# Shaping a minibinder for a Bosea thermonuclease family protein

The target is a thermonuclease family protein from Bosea, possibly a single domain of it. Its binding site spans helices and loops, mixing aromatic and aliphatic side chains with charged ones.

Target sequence: MDPLNSSRNFLFGAAVLLFCPAVSSAQSYEFRPGQAVAIDGDTLRIGSQRIRLSAMDAPELSQVCRSDAGKATLCGRDSRDALAKLIREGVRCMVETHDRYGREVATCTNAAGLDIGREMIRQGWAVPYWRYGGARYSKAYDEALAADVGMHAGTFIDPEQWRRGERW

The starting design is a helical minibinder of 70 residues: DEEEDRRNSKLAAEIQKLYRKIVKLGAKPEGVFERKGEIARSPSGKEEAYRALRARLERELAEAERRARQ

Predicted starting complex, target first:
Amino acid sequence: MDPLNSSRNFLFGAAVLLFCPAVSSAQSYEFRPGQAVAIDGDTLRIGSQRIRLSAMDAPELSQVCRSDAGKATLCGRDSRDALAKLIREGVRCMVETHDRYGREVATCTNAAGLDIGREMIRQGWAVPYWRYGGARYSKAYDEALAADVGMHAGTFIDPEQWRRGERW
Amino acid sequence: DEEEDRRNSKLAAEIQKLYRKIVKLGAKPEGVFERKGEIARSPSGKEEAYRALRARLERELAEAERRARQ
């Protein structure tokens, strides 16, 4: 049999060993199509594990916004539905930290290679989270504002203020 | 304390509203996201720093409004 084949396998093994120190970010998750569920516009769930999308803040699930004409809209539900569409074909998440509620805080990409947090902001269904990392999404936010998409088609209370009880 | 956090959260929200108005008028305030983050992480002086940023954006909004009328 060809001894060259054995040599190739041996060299391949050595290359794999050199890969180990780069370690694959031990806290990464890869979810196949249908495995991730959008709980709201900034949280996914797989089984008992919850992933909070880093650097962005979405309306609460029960939050309402206002249309251009001043009518109430279900922006919390619309934001959750937008996230559900983005994650439908699979998602890869790189964990950055954990919050005090036991959620993994992660940057995630979908099967199309899109940064999910960035895309949620670009579509107008989330805002950058200025307290942590949001500056990296400023271009997507400016694009959403200029295009009047999502929540920007009308008016809304920032999600942080809504959580604190602010209402019209 | 909680009262201070509430005041600073409100200032940050006002800054965000000013930012949105300026961008919708076609201008781009520089470094706002970075500065808000720096202030949020500062050990002290947050309220004064937020008020300074708000004042800066109030001037930039007035300038953007003036240009839009031309």
């Amino acid at each position: 049999m060809d001894p060259l084949n054995s040599s190739r396998n041996f060299l391949f093994g050595a290359a794999v060993l050199l890969f180990c120190p780069a370690v694959s970010s031990a806290q990464s998750y890869e979810f196949r199509p249908g495995q991730a569920v959008a709980i709201d516009g900034d949280t996914l769930r797989i089984g008992s594990q919850r992933i909070r999308l880093s650097a962005m803040d979405a309306p609460e699930l029960s939050q309402v916004c206002r249309s251009d004409a001043g009518k109430a809209t279900l922006c919390g539900r619309d934001s959750r539905d937008a996230l559900a569409k983005l994650i439908r074909e699979g998602v890869r998440c790189m964990v950055e930290t954990h919050d005090r509620y036991g959620r993994e805080v992660a940057t995630c990409t979908n099967a199309a290679g899109l940064d999910i947090g960035r895309e949620m902001i670009r579509q107008g269904w989330a805002v950058p989270y200025w307290r942590y990392g949001g500056a990296r999404y400023s271009k997507a936010y400016d694009e959403a504002l200029a295009a009047d998409v999502g929540m920007h088609a009308g008016t809304f209370i920032d999600p942080e203020q809504w959580r604190r009880g602010e209402r019209w | 304390d909680e009262e201070e956090d509430r005041r600073n959260s409100k200032l940050a929200a006002e800054i965000q509203k000013l930012y949105r108005k300026i961008v919708k008028l076609g201008a781009k305030p520089e470094g706002v996201f970075e500065r808000k983050g720096e202030i949020a992480r500062s050990p002290s002086g947050k309220e004064e720093a937020y008020r300074a940023l708000r004042a800066r954006l109030e001037r930039e909004l007035a300038e953007a409004e003036r240009r839009a009328r031309q």

All structures and outcomes here are computed rather than measured, reflecting how a prediction rates each interface. Each candidate is made from the current lead, the best design so far, and compared with it.

## 1. p.Ser42Met

Predicted binding is much weaker with p.Ser42Met. The binder's Ser42 sits in a loop and has no stable contact with the target, yet the variant cannot be placed reliably. The contacts do not explain this loss.

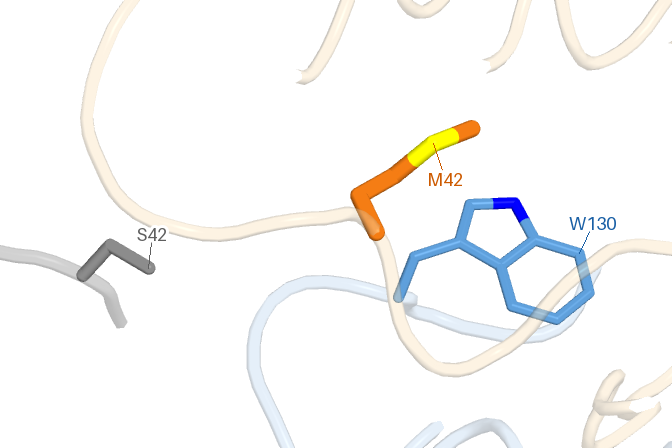
Close-up of p.Ser42Met on the earlier pose near target Trp130, with the old side chain gray, the new one orange and the target blue. Each close-up shows one of several predicted models, with close polar atoms joined by dashes; the description keeps to bonds found in a majority of the models.

## 2. p.Ser9Asp/p.Arg41Leu

The pair p.Ser9Asp/p.Arg41Leu comes out far behind in the prediction, with no dependable binding mode. In the current lead, Ser9 on helix 1 hydrogen-bonds to target Glu160, Gln161 and Arg164, while Arg41 on helix 2 only grazes target Arg131. Aspartate may be repelled by Glu160, but the effects of the two replacements cannot be separated.

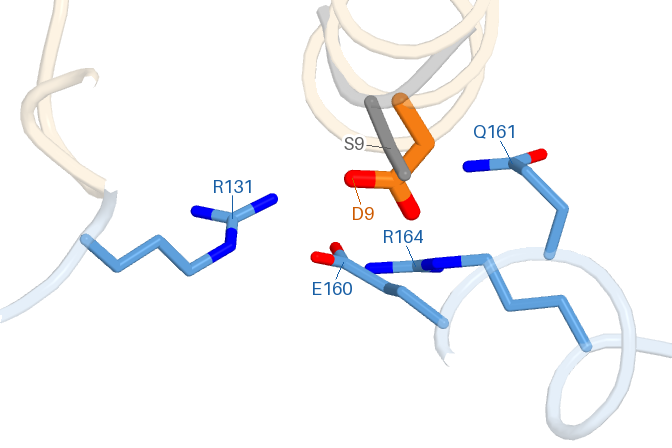
The p.Ser9Asp replacement on the earlier pose, beside target Arg131, Glu160, Gln161 and Arg164.

## 3. p.Glu34Arg

The replacement p.Glu34Arg is computed to be strongly unfavorable. Binder Glu34, on helix 2, rests against target Ala135, and with arginine the docking becomes uncertain. The extra length or the reversed charge could be responsible.

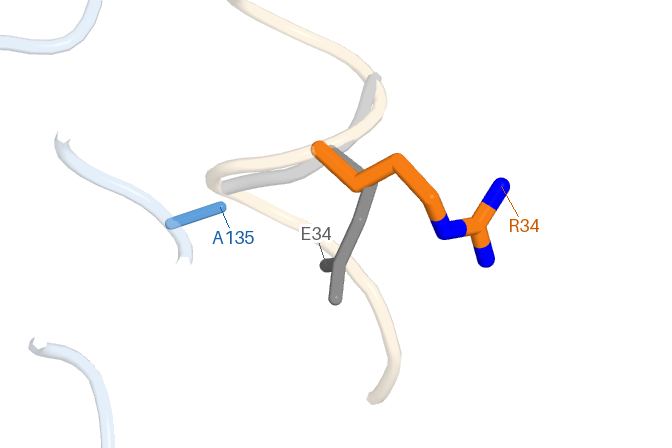
Target Ala135 with p.Glu34Arg overlaid on the earlier pose.

## 4. p.Ser9Tyr

With p.Ser9Tyr, predicted binding weakens sharply, and no clear arrangement emerges. Tyrosine keeps a hydroxyl, but its ring probably cannot fit where the binder's small serine bonds to target Glu160, Gln161 and Arg164.

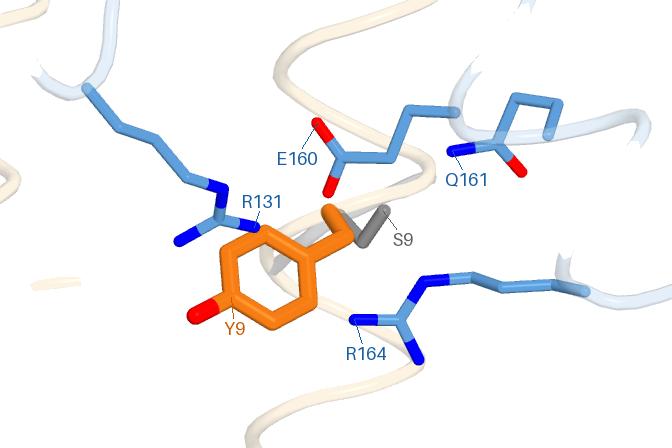
An overlay of p.Ser9Tyr on the earlier pose, among target Arg131, Glu160, Gln161 and Arg164.

## 5. p.Glu34Tyr

The prediction puts p.Glu34Tyr far behind. With a ring replacing the glutamate beside target Ala135, the binder has no well-defined position. Since arginine also fares badly, this spot may need its negative charge or lack room for larger residues.

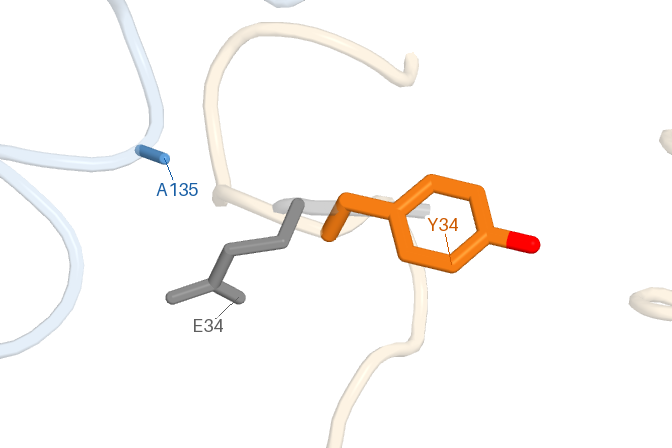
The p.Glu34Tyr replacement on the earlier pose, next to target Ala135.

## 6. p.Phe33Glu

Introducing p.Phe33Glu makes predicted binding much weaker. Phe33, on binder helix 2, nestles among target Trp130, Ala135, Ser138 and Tyr141. Glutamate still touches Trp130 and Tyr141 and hydrogen-bonds to the latter, but the binder docks differently. A charge likely suits this largely nonpolar patch poorly.

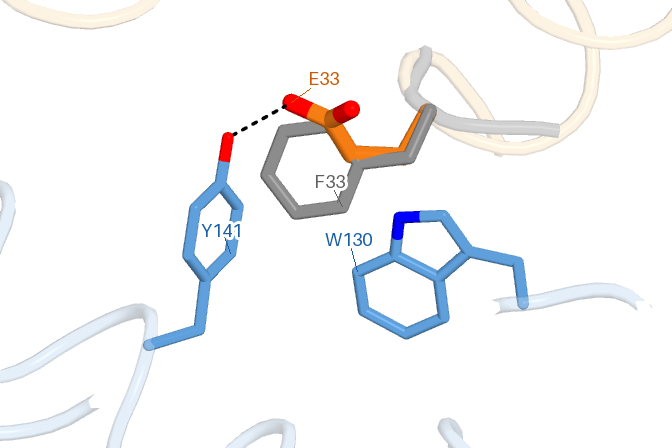
Target Trp130 and Tyr141 around p.Phe33Glu in the new pose.

## 7. p.Phe33Leu

The p.Phe33Leu candidate is computed to be very unfavorable and cannot be docked with confidence. Leucine preserves hydrophobicity, so the result suggests that phenylalanine's size and flat shape also matter beside the target's aromatic rings.

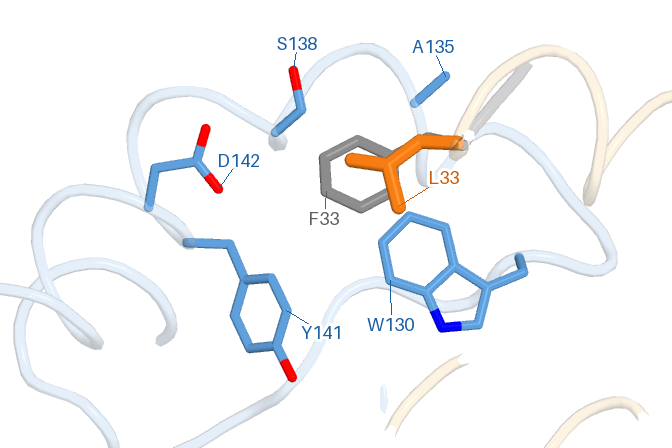
The p.Phe33Leu replacement on the earlier pose, with target Trp130, Ala135, Ser138, Tyr141 and Asp142.

## 8. p.Ala13Leu

Predicted binding is weaker with p.Ala13Leu. Ala13 on binder helix 1 lies against target Gln161, whereas leucine reaches target Trp168 instead. Binder Ser9 also loses its hydrogen bonds to Gln161 and Arg164, suggesting that the added bulk disturbs the helix's close approach.

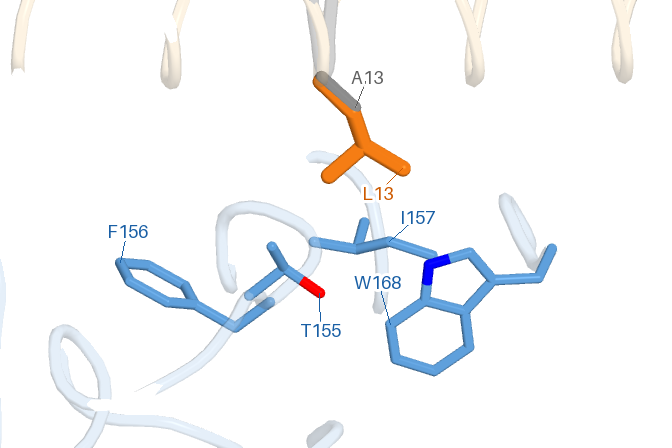
Target Thr155, Phe156, Ile157 and Trp168 near p.Ala13Leu in the variant's pose.

## 9. p.Gln16Tyr

The p.Gln16Tyr candidate comes out behind in the prediction. Gln16 on binder helix 1 only brushes target Val127, Trp130, Tyr141 and Asp158. Tyrosine instead meets Leu145, His152 and Phe156, hydrogen-bonding to His152, and the binder shifts.

Binder Arg20 gains a salt bridge to target Asp148 and a hydrogen bond to the His152 backbone, but loses its bond to Tyr141. Binder Ser9 loses its hydrogen bond to target Arg164, and binder Ala13 leaves Gln161. The shift apparently costs more than it gains.

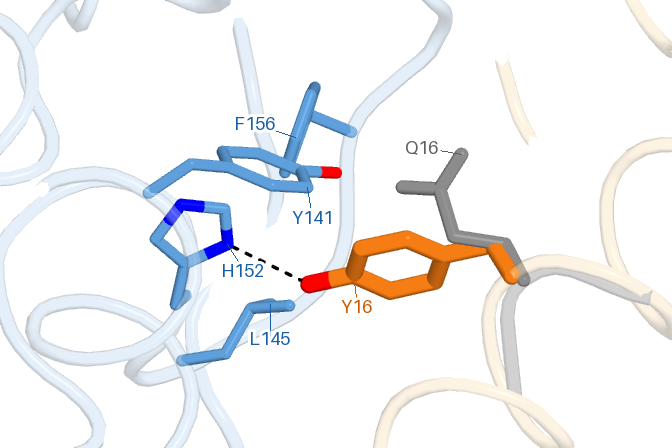
The p.Gln16Tyr replacement in the new pose, with target Tyr141, Leu145, His152 and Phe156.

## 10. p.Val23Lys

A large loss in predicted binding follows p.Val23Lys. Val23 on binder helix 1 sits against target Asp142 and Leu145, while the lysine variant finds no convincing placement. Lysine could in principle pair with Asp142, but compact nonpolar packing seems more valuable. The starting design is still the current lead.

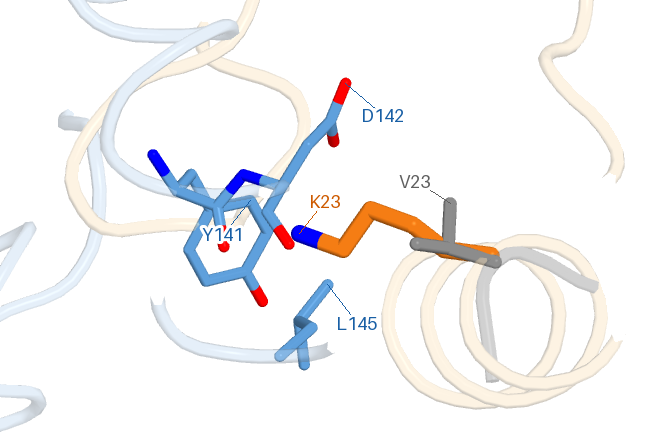
Target Tyr141, Asp142 and Leu145 with p.Val23Lys on the earlier pose.

## 11. p.Glu14Gln/p.Tyr50Phe

Together, p.Glu14Gln/p.Tyr50Phe make predicted binding much stronger, and this candidate becomes the current lead. Binder position 14, on helix 1, has no lasting target contact before or after. On helix 3, Tyr50 has none either, but Phe50 settles against target Trp130. Elsewhere, binder Asp5 gains a salt bridge to target Arg131, and binder Phe33 leaves Trp130.

Removing the hydroxyl may help the ring approach the tryptophan, although neither replacement is tested alone and the charge change could also contribute.

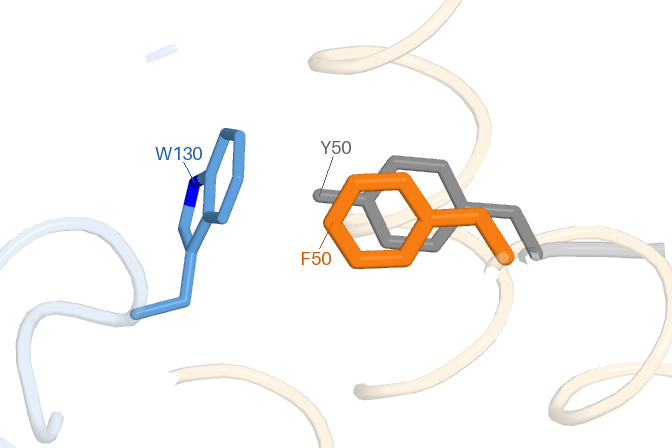
The p.Tyr50Phe replacement beside target Trp130.

## 12. p.Ser42Ala

Against the new lead, p.Ser42Ala falls far behind in the prediction. Neither residue holds a target contact, yet the binder docks differently. Since methionine is also unfavorable, serine may support the shape of the binder's loop, though the contacts cannot confirm this.

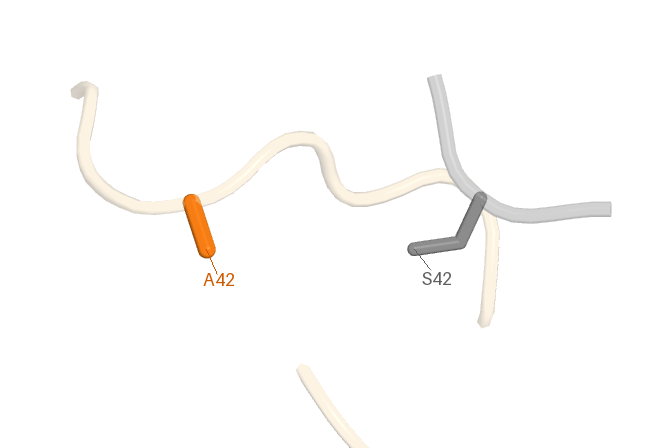
The p.Ser42Ala replacement in the new pose, with no target residue close enough to draw.

## 13. p.Gln16Tyr

Applied to the current lead, p.Gln16Tyr gives stronger predicted binding and is carried forward. Where glutamine only skims the surface, the binder's tyrosine presses against target Val127, Trp130 and Asp158 and hydrogen-bonds to the backbone of Pro128 and Trp130. Its ring and hydroxyl seem well matched to a loop offering both packing and exposed backbone.

This is the same replacement as in candidate 9. Only p.Glu14Gln/p.Tyr50Phe distinguishes the two designs, showing how the surrounding sequence can reverse an outcome.

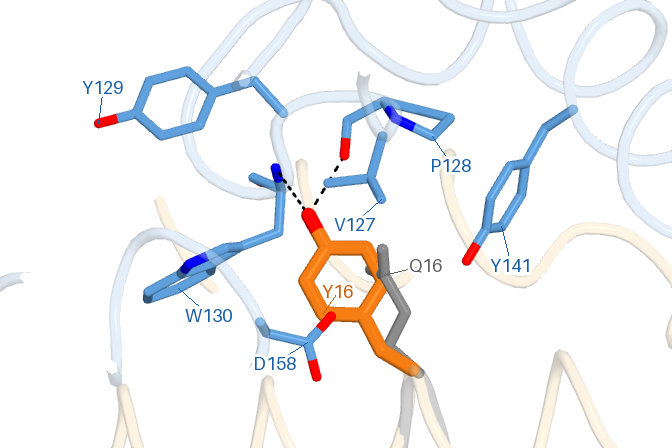
The p.Gln16Tyr replacement among target Val127, Pro128, Tyr129, Trp130, Tyr141 and Asp158.

## 14. p.Arg6Asp/p.Phe33Met

The combination p.Arg6Asp/p.Phe33Met is computed to be unfavorable. Aspartate on binder helix 1 removes a positive charge near target Arg164 but forms no stable contact. Binder Phe33 touches target Pro128, Ala135 and Tyr141, whereas methionine meets Trp130 and Tyr141 in a different binding mode. Losing the ring would fit the earlier results, but either replacement could be responsible.

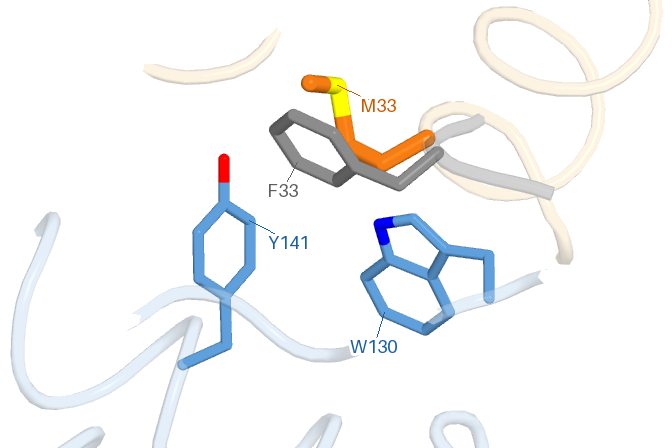
Target Trp130 and Tyr141 beside p.Phe33Met in the new pose.

## 15. p.Tyr16Leu/p.Val23Tyr

Predicted binding is far weaker with p.Tyr16Leu/p.Val23Tyr, and the binder's placement becomes uncertain. Leucine lacks the hydroxyl for bonding to the target backbone at Pro128 and Trp130, while the new tyrosine may crowd target Asp142 and Leu145. Their separate costs are unknown.

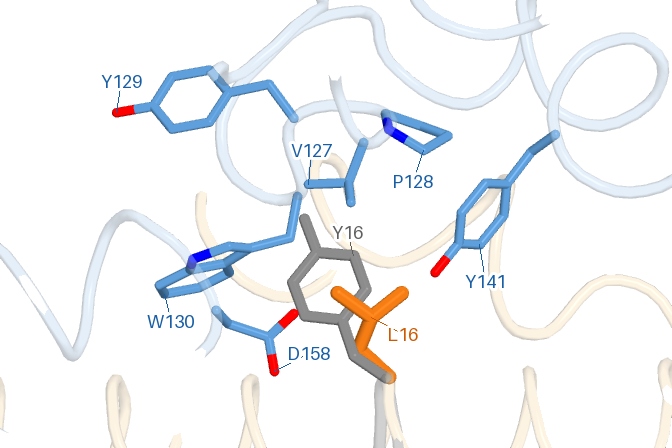
The p.Tyr16Leu replacement on the earlier pose, with target Val127, Pro128, Tyr129, Trp130, Tyr141 and Asp158.

## 16. p.Lys36Met

The p.Lys36Met candidate comes out ahead in the prediction and becomes the current lead. On binder helix 2, both side chains lie against target Trp130. Methionine offers similar reach without a charge, which plausibly suits the nonpolar packing around that ring.

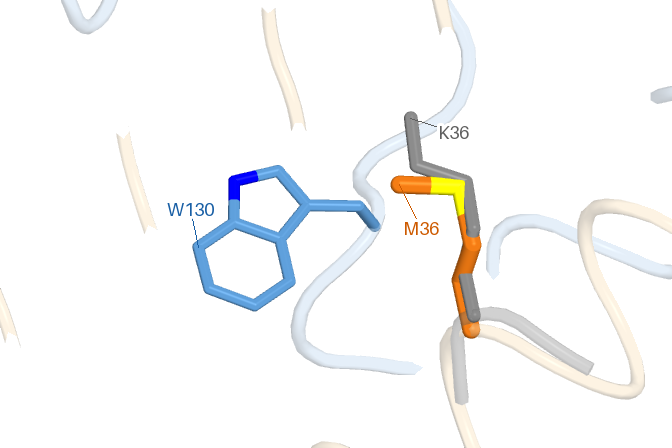
The p.Lys36Met replacement next to target Trp130.

## 17. p.Met36Leu

Predicted binding is essentially unchanged by p.Met36Leu, so the current lead keeps methionine. Leucine also contacts target Trp130, suggesting that hydrophobic character matters more here than exact shape.

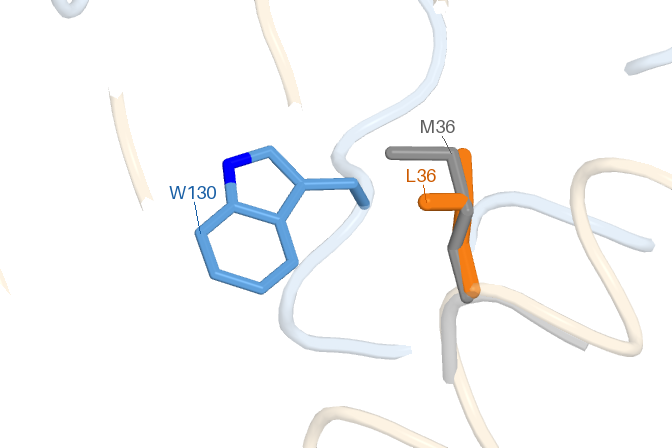
Target Trp130 alongside p.Met36Leu.

## What this target wants from a binder

The best design is candidate 16, carrying p.Glu14Gln/p.Gln16Tyr/p.Lys36Met/p.Tyr50Phe. Its interface is confidently modelled, and its predicted binding is much stronger than the starting design's.

Final sequence: DEEEDRRNSKLAAQIYKLYRKIVKLGAKPEGVFERMGEIARSPSGKEEAFRALRARLERELAEAERRARQ

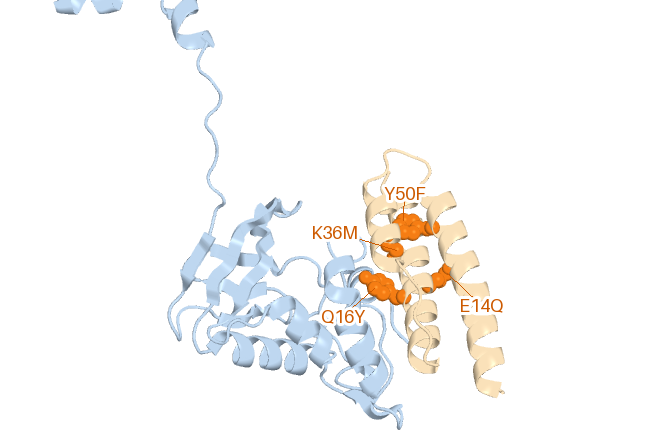
The whole final complex, with the target pale blue, the binder pale orange and side chains that differ from the start as orange spheres.

The predictions favor nonpolar packing around target Trp130, supplied by binder Ala12, Ala40, Phe50 and methionine or leucine at position 36. With Gln14 and Phe50 present, they also favor Tyr16, which adds hydrogen bonds to the target loop's backbone. Binder Phe33, Tyr19 and the compact Val23 cover the neighboring target surface around Tyr141 and Leu145.

Polar contacts complete the modelled interface. Binder Asp5 pairs with target Arg131 and Arg164, binder Lys17 and Arg20 with target Asp158, and binder Lys24 with target Asp148, though none of these positions is varied.

On the binder, the predictions favor keeping Ser9 and Ala13 small near target Gln161, and retaining Glu34 and the loop's Ser42. They argue against bulk at positions 9, 13 and 34, lysine at 23, and losing the aromatic ring at 33.